# Side-chain changes in a minibinder against a cyclic nucleotide-binding protein

The target is a cyclic nucleotide-binding domain-containing protein from Bacteroidota, or possibly one domain of it.

Target sequence: MVMTEKSTEEYLIDIFKLKEAPKDKEWQDLLEHAHLRTFKKNEVILKQHLRFTDVLFVAEGILASEFTMKDKTVIGRFFTPQNLCTNFDSLLNQTVSQYKVVSMTSCKVIAISASQFMEYYYNGSSVGKILRKIVLEIITEDIWMTNVKLMYQKPEMIAFMQQHYPEIVREVPYKYVALFLGITPEAYSRILKKGYERTLLKS

Its site is mostly helical. Phe88, Leu92, Met118, Tyr121, Tyr122 and Val135 form a hydrophobic patch, with charged Asp89 and Arg132 nearby. A largely nonpolar stretch from Leu136 to Met151 includes Trp144 and the polar Asn147.

Starting minibinder, 73 residues: MNKSLREAMAIYLALALKRNSHNLKTLYDIAKRKKKLARFVFPDDEPEAEKTIEDLEKVTKKSIKEAEKRLKQ

Computed backbone of the complex, before any changes:
């Protein structure tokens, strides 16, 4: 028995949440412009202070946005499978990105040029309609995650992530989750341990 | 969590404006970026875009008015 790697099309079917491969011409055009790329853990995928010329669909693994100025590092968000990853502010304003994108795990992404993505996005096609739905969902989720970060204390934020984003808590190295939360890895570990003890006492 | 974009943006704007209430430039920059993003998410001929923009403008006006009142003190 030979284990086969998933094709670009198989990943896109999953990402687009389709039951089967579409047969139309526009889907075939997308496949010609979509390129599977593989990265190891801790690789820079989209560089800081450059324009992002690609839009990435996360096929496997987890990515993060990282902002570094002088000696301070901040993790802005994580991108998990089925997420769309790029800097929309930079694309919309035609500016360089103030953050880079780094792999948190080994990962596979499907890359489409930013210009081709925008063409699909605006052309009213079957691909474009799916892309608009994906963008709406991802931007909504991103803003909501930001709202939770602004509203919750760190223990409540960690509990929220455990419930709604267990893959991030499980698979991303502790130091990067701590950077996302704006706390030390030791504080993160203490809060995780304390949350476990509270759960046991309440049951 | 399936919250609408309209609701998520309105909550974000209210929270961000409250945390930055002493800096009118920052308040305007935040509002401008969110309006531009809303227009991107709901491109031409989307009735939800207009409703979202109206909500953002109402929240922005209220927050700026409160910030201006505070700065006069």
């Amino acid at each position: 028995m030979v284990m086969t790697e998933k094709s670009t099309e198989e990943y896109l079917i999953d990402i687009f949440k389709l039951k089967e491969a579409p047969k139309d011409k526009e889907w075939q055009d997308l496949l010609e412009h979509a390129h599977l790329r593989t990265f190891k853990k801790n690789e820079v995928i989209l560089k800081q202070h450059l324009r992002f010329t690609d839009v990435l669909f996360v096929a496997e693994g987890i990515l993060a946005s990282e902002f570094t100025m002088k000696d301070k590092t901040v993790i802005g968000r994580f991108f998990t499978p089925q997420n769309l990853c790029t800097n929309f502010d930079s694309l919309l304003n035609q500016t360089v990105s103030q953050y880079k994108v780094v792999s948190m795990t080994s990962c596979k992404v499907i890359a489409i040029s930013a210009s081709q993505f925008m063409e699909y996005y605006y052309n009213g096609s079957s691909v474009g309609k799916i892309l608009r739905k994906i963008v709406l969902e991802i931007i909504t989720e991103d803003i909501w995650m930001t709202n939770v970060k602004l509203m919750y204390q760190k223990p409540e934020m960690i509990a929220f992530m455990q419930q709604h984003y267990p893959e991030i808590v499980r698979e991303v190295p502790y130091k990067y989750v701590a950077l996302f939360l704006g706390i030390t890895p030791e504080a993160y570990s203490r809060i995780l341990k304390k949350g476990y003890e509270r759960t046991l006492l309440k049951s | 969590m399936n919250k609408s974009l309209r609701e998520a943006m309105a909550i974000y704007l209210a929270l961000a404006l409250k945390r930055n209430s002493h800096n009118l430039k920052t308040l305007y920059d935040i509002a401008k970026r969110k309006k531009k993003l809303a227009r991107f998410v709901f491109p031409d001929d989307e009735p939800e875009a207009e409703k979202t923009i109206e909500d953002l403008e109402k929240v922005t006006k209220k927050s700026i008015k409160e910030a201006e009142k505070r700065l006069k003190q």

Every structure and outcome here comes from computation, not from experiment. Each round alters the parent sequence, meaning the best design so far.

## Round 1: Y12N

Q: Binder Tyr12, in helix 1, lies against target Ile143 and Thr146, and its backbone hydrogen-bonds to Asn147. What does asparagine do here?

A: It brings a predicted gain and is kept. Asn12 still touches Ile143 and hydrogen-bonds to Asn147, though the Thr146 contact goes and binder Leu5 leaves target Leu136. A small amide probably suits Asn147 better than a bulky ring does.

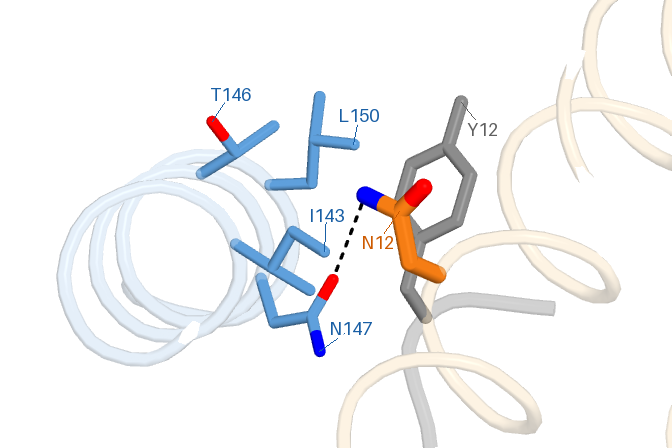
Y12N, with the old side chain gray, the new one orange, and target Ile143, Thr146, Asn147 and Leu150 blue. Each close-up shows one of several predicted models, with close polar atoms joined by dashes; the discussion ignores those that don't recur across predictions.

## Round 2: L5A

Q: Binder Leu5, in helix 1, rests on target Thr140. What if it becomes alanine?

A: The predicted loss is large, so leucine stays. No reliable pose emerges, perhaps because a methyl group cannot cover the surface that leucine buries.

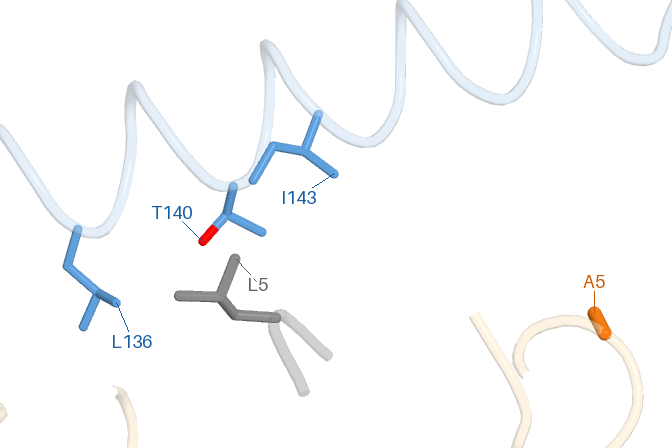
L5A, overlaid on the parent's pose, with target Leu136, Thr140 and Ile143.

## Round 3: A8Y

Q: Binder Ala8, in helix 1, touches target Ile143 and Trp144 and makes a backbone hydrogen bond to Asn147. How does tyrosine fare?

A: The prediction is about level, and the parent sequence stands. Tyr8 keeps Trp144 and Asn147 but loses Ile143, while binder Ile11 parts from Asn147. These losses may offset whatever the ring adds.

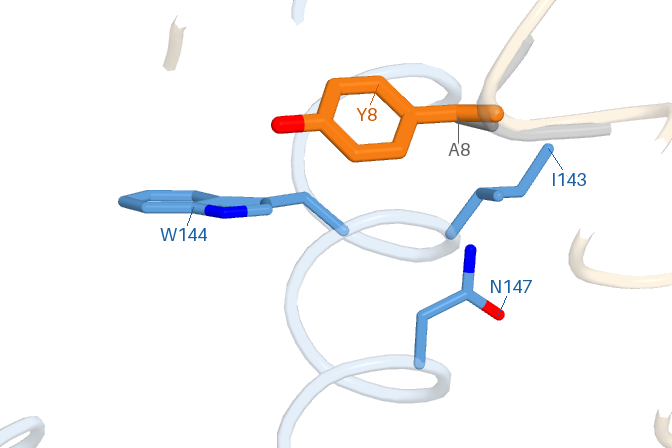
A8Y beside target Ile143, Trp144 and Asn147.

## Round 4: P43V

Q: Binder Pro43, in the loop after helix 2, has no consistent target contact in the parent sequence. What happens with valine?

A: A predicted gain follows, and the change carries forward. Val43 meets target Tyr121, Tyr122 and Arg132. Binder Phe42 now touches target Leu136, and binder Asp44 forms a salt bridge with Arg132. Removing proline's backbone constraint may let the whole loop settle against the target.

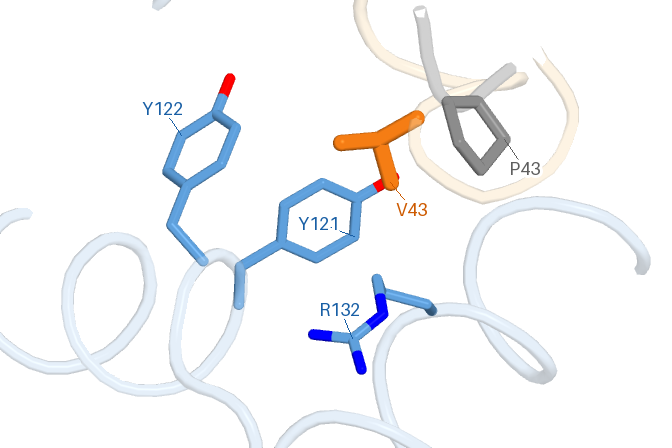
P43V with target Tyr121, Tyr122 and Arg132.

## Round 5: S4T

Q: Binder Ser4, in the opening loop, makes no lasting target contact. What is threonine's effect?

A: Little changes in the prediction, so serine remains. Thr4 finds no steady partner either. Binder Ala8 and Ile11 lose target Trp144, and Ile11 also loses Asn147, at no evident cost.

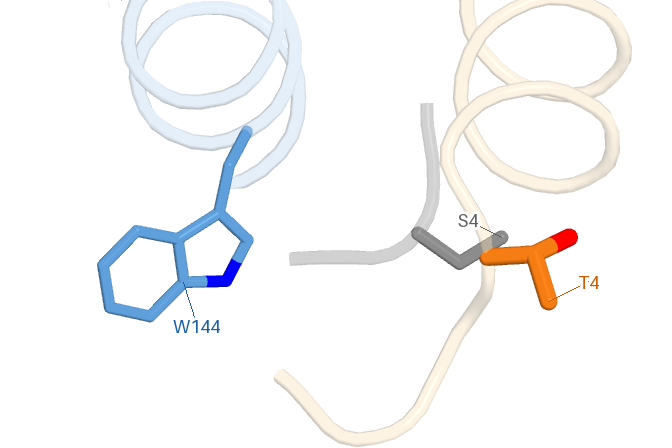
S4T near target Trp144.

## Round 6: D44Q

Q: Binder loop residue Asp44 lies against target Arg132 in a salt bridge. How does uncharged glutamine compare?

A: The two are predicted to be about equal, and aspartate stays. Gln44 touches Arg132 without the salt bridge, suggesting that the charge is dispensable. Binder Met1 loses target Phe160, and binder Ala8 and Ile11 lose Trp144.

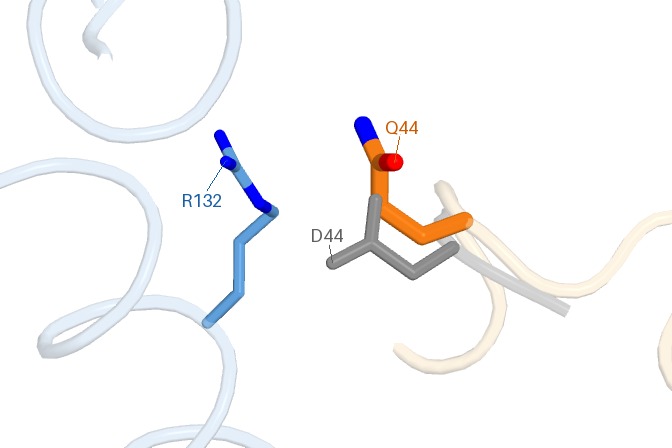
D44Q beside target Arg132.

## Round 7: D44I

Q: What if isoleucine replaces the same Asp44, the salt-bridge partner of target Arg132?

A: The result is a large predicted loss, and the change is dropped. The binder cannot be placed with confidence. Since glutamine is tolerated, the likelier problem is isoleucine's greasy, beta-branched side chain rather than the missing charge.

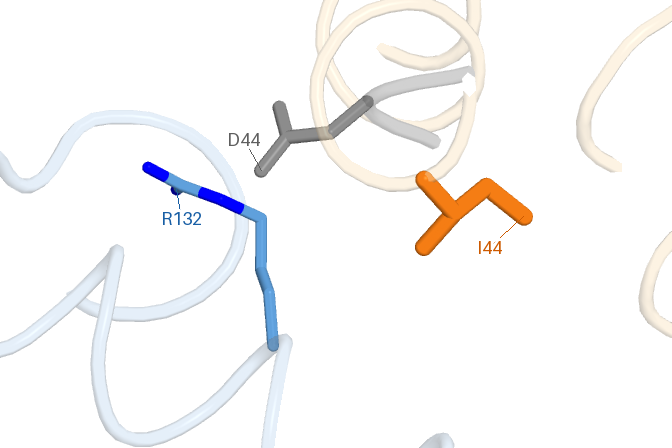
D44I beside target Arg132.

## Round 8: N2T

Q: Binder Asn2, in the opening loop, has no regular target partner. What does threonine do?

A: It is predicted to be neutral and is not kept. Thr2 also lacks steady contact, which may explain the indifference. Binder Ala8 and Ile11 again lose target Trp144.

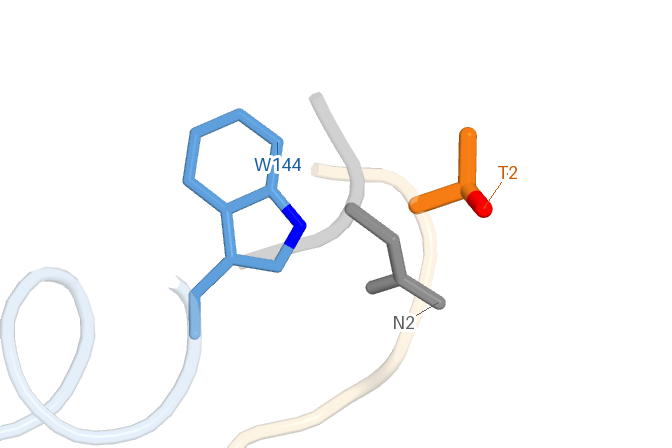
N2T near target Trp144.

## Round 9: L37Y

Q: Binder Leu37, in helix 2, only grazes target Leu92, Ile139 and Ile143. What comes of tyrosine?

A: Tyrosine causes a large predicted loss, so the parent sequence stands. There is no trustworthy pose to inspect. A rigid ring with a polar hydroxyl may fit poorly between the helix and this nonpolar surface.

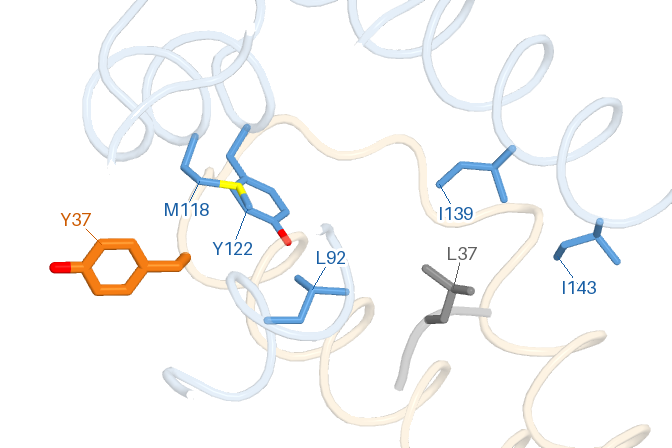
L37Y, overlaid on the parent's pose, with target Leu92, Met118, Tyr122, Ile139 and Ile143.

## Round 10: K36T

Q: Binder Lys36, in helix 2, leans on target Leu92 and hydrogen-bonds to its backbone. How does the shorter threonine fare?

A: Neither gain nor loss is predicted, and lysine stays. Thr36 just brushes target Leu92 and Asn93. Binder Leu5 gains target Ile143 and binder Val41 gains Val135, possibly compensating, while some contacts with target Trp144 and Phe160 lapse.

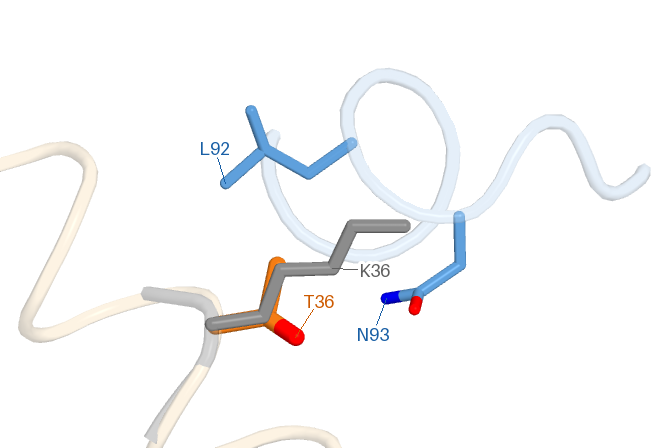
K36T with target Leu92 and Asn93.

## Round 11: K3Q

Q: Binder Lys3, in the opening loop, lightly touches target Trp144. What happens with glutamine?

A: The prediction holds about steady, leaving the parent sequence as it is. Gln3 has no consistent contact, so lysine's light touch probably matters little. Binder Leu5 gains target Ile143, while other contacts with target Trp144 and Phe160 fade.

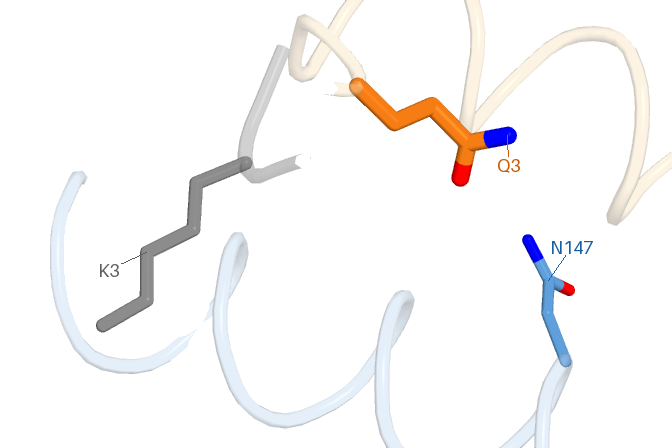
K3Q, with the old binder overlaid on the new pose, near target Asn147.

## Round 12: K36N

Q: What if asparagine replaces binder Lys36, which touches and hydrogen-bonds to target Leu92?

A: This is a predicted tie, and lysine remains. Asn36 hydrogen-bonds to target Asn93 instead, and binder Leu5 gains Ile143 as binder Met1 and Ile11 shed contacts. With threonine also tolerated, no particular hydrogen bond seems essential here.

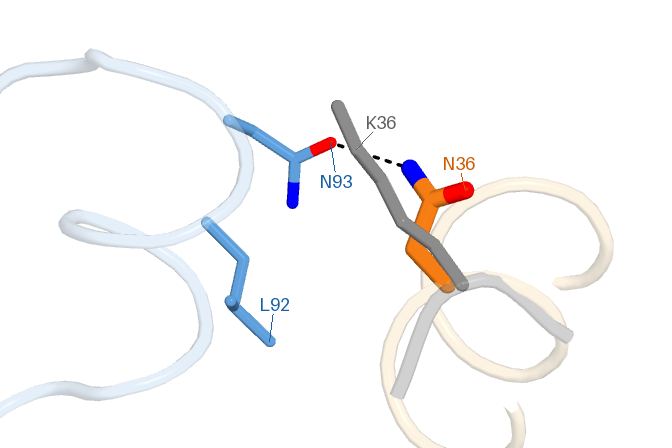
K36N with target Leu92 and Asn93.

## Round 13: A8L

Q: Binder Ala8 now touches target Trp144, its backbone still bonded to Asn147. How does leucine compare?

A: Leucine gives a predicted gain and joins the parent sequence. Leu8 keeps both partners. Binder Val41 gains target Val135, binder Met1 loses Phe160, and binder Ile11 loses Trp144 and Asn147. These contacts do not clearly explain the gain. Leucine may cover Trp144 more fully than alanine while fitting more easily than tyrosine.

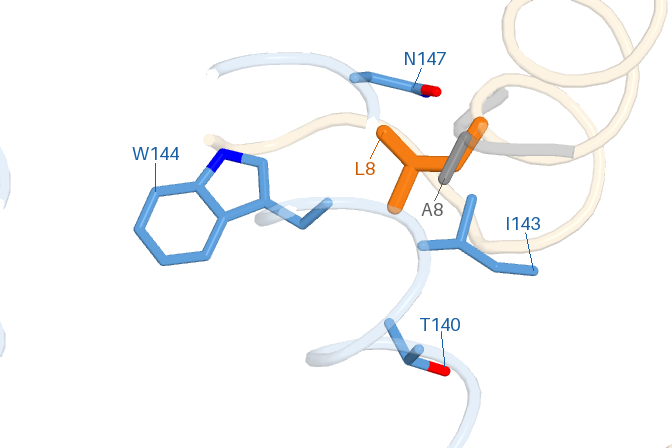
A8L among target Thr140, Ile143, Trp144 and Asn147.

## Round 14: P47E

Q: Binder Pro47, in helix 3, has no stable contact with the target. What does glutamate do?

A: The predicted effect is negligible, and proline stays. Glu47 is probably too far from the target for its charge to matter.

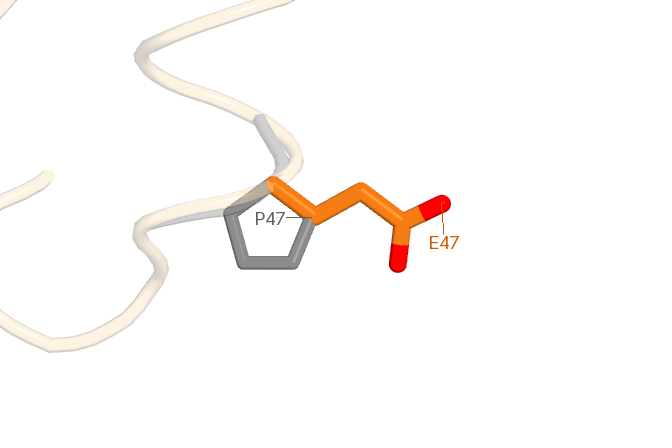
P47E, with no target residue close enough to draw.

## Round 15: L27M

Q: Binder Leu27, in helix 2, lacks a steady target partner. What about methionine?

A: It leaves the prediction essentially unchanged and is not kept. Met27 also stays off the interface, where one nonpolar side chain can plausibly stand in for another.

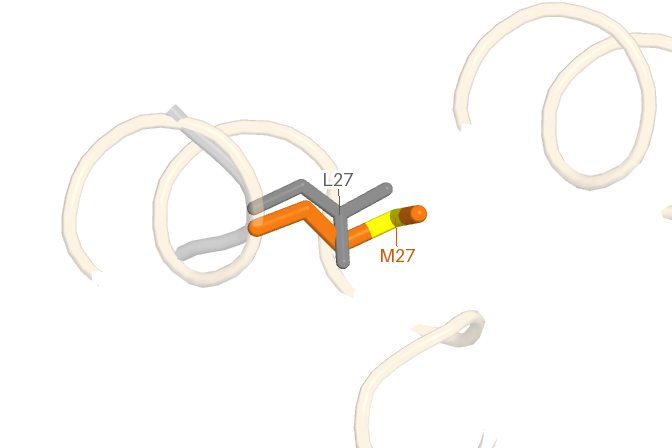
L27M, with no target residue near enough to show.

## The resulting design: A8L/Y12N/P43V

The best design overall carries A8L/Y12N/P43V, a large predicted gain over the start, with a confidently modelled interface.

Final sequence: MNKSLRELMAINLALALKRNSHNLKTLYDIAKRKKKLARFVFVDDEPEAEKTIEDLEKVTKKSIKEAEKRLKQ

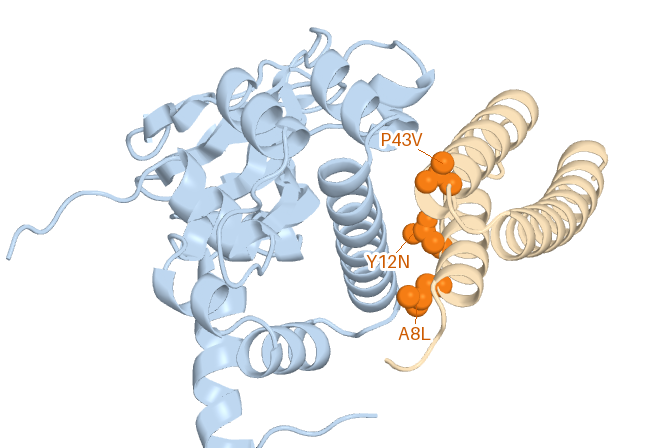
The whole final complex, with the target pale blue, the binder pale orange and the A8L/Y12N/P43V side chains as orange spheres.

## What this target wants from a binder

Along binder helix 1, the predictions favor leucine at position 5 against target Thr140, leucine at 8 against Trp144, and asparagine at 12 to hydrogen-bond with Asn147. After helix 2, they favor valine at 43 against target Tyr121, Tyr122 and Arg132, and a polar side chain at 44, not necessarily charged.

In helix 2, binder Phe40 sits in the hydrophobic patch, binder Val41 covers target Val135, Leu136 and Ile139, and binder Arg33 pairs with target Asp89. None of these three is varied, so their importance is inferred from contacts alone. Binder positions 2, 3, 4, 27, 36 and 47 tolerate the changes tried.

The predictions argue against shrinking binder Leu5 to alanine, enlarging Leu37 to tyrosine, or placing isoleucine at position 44.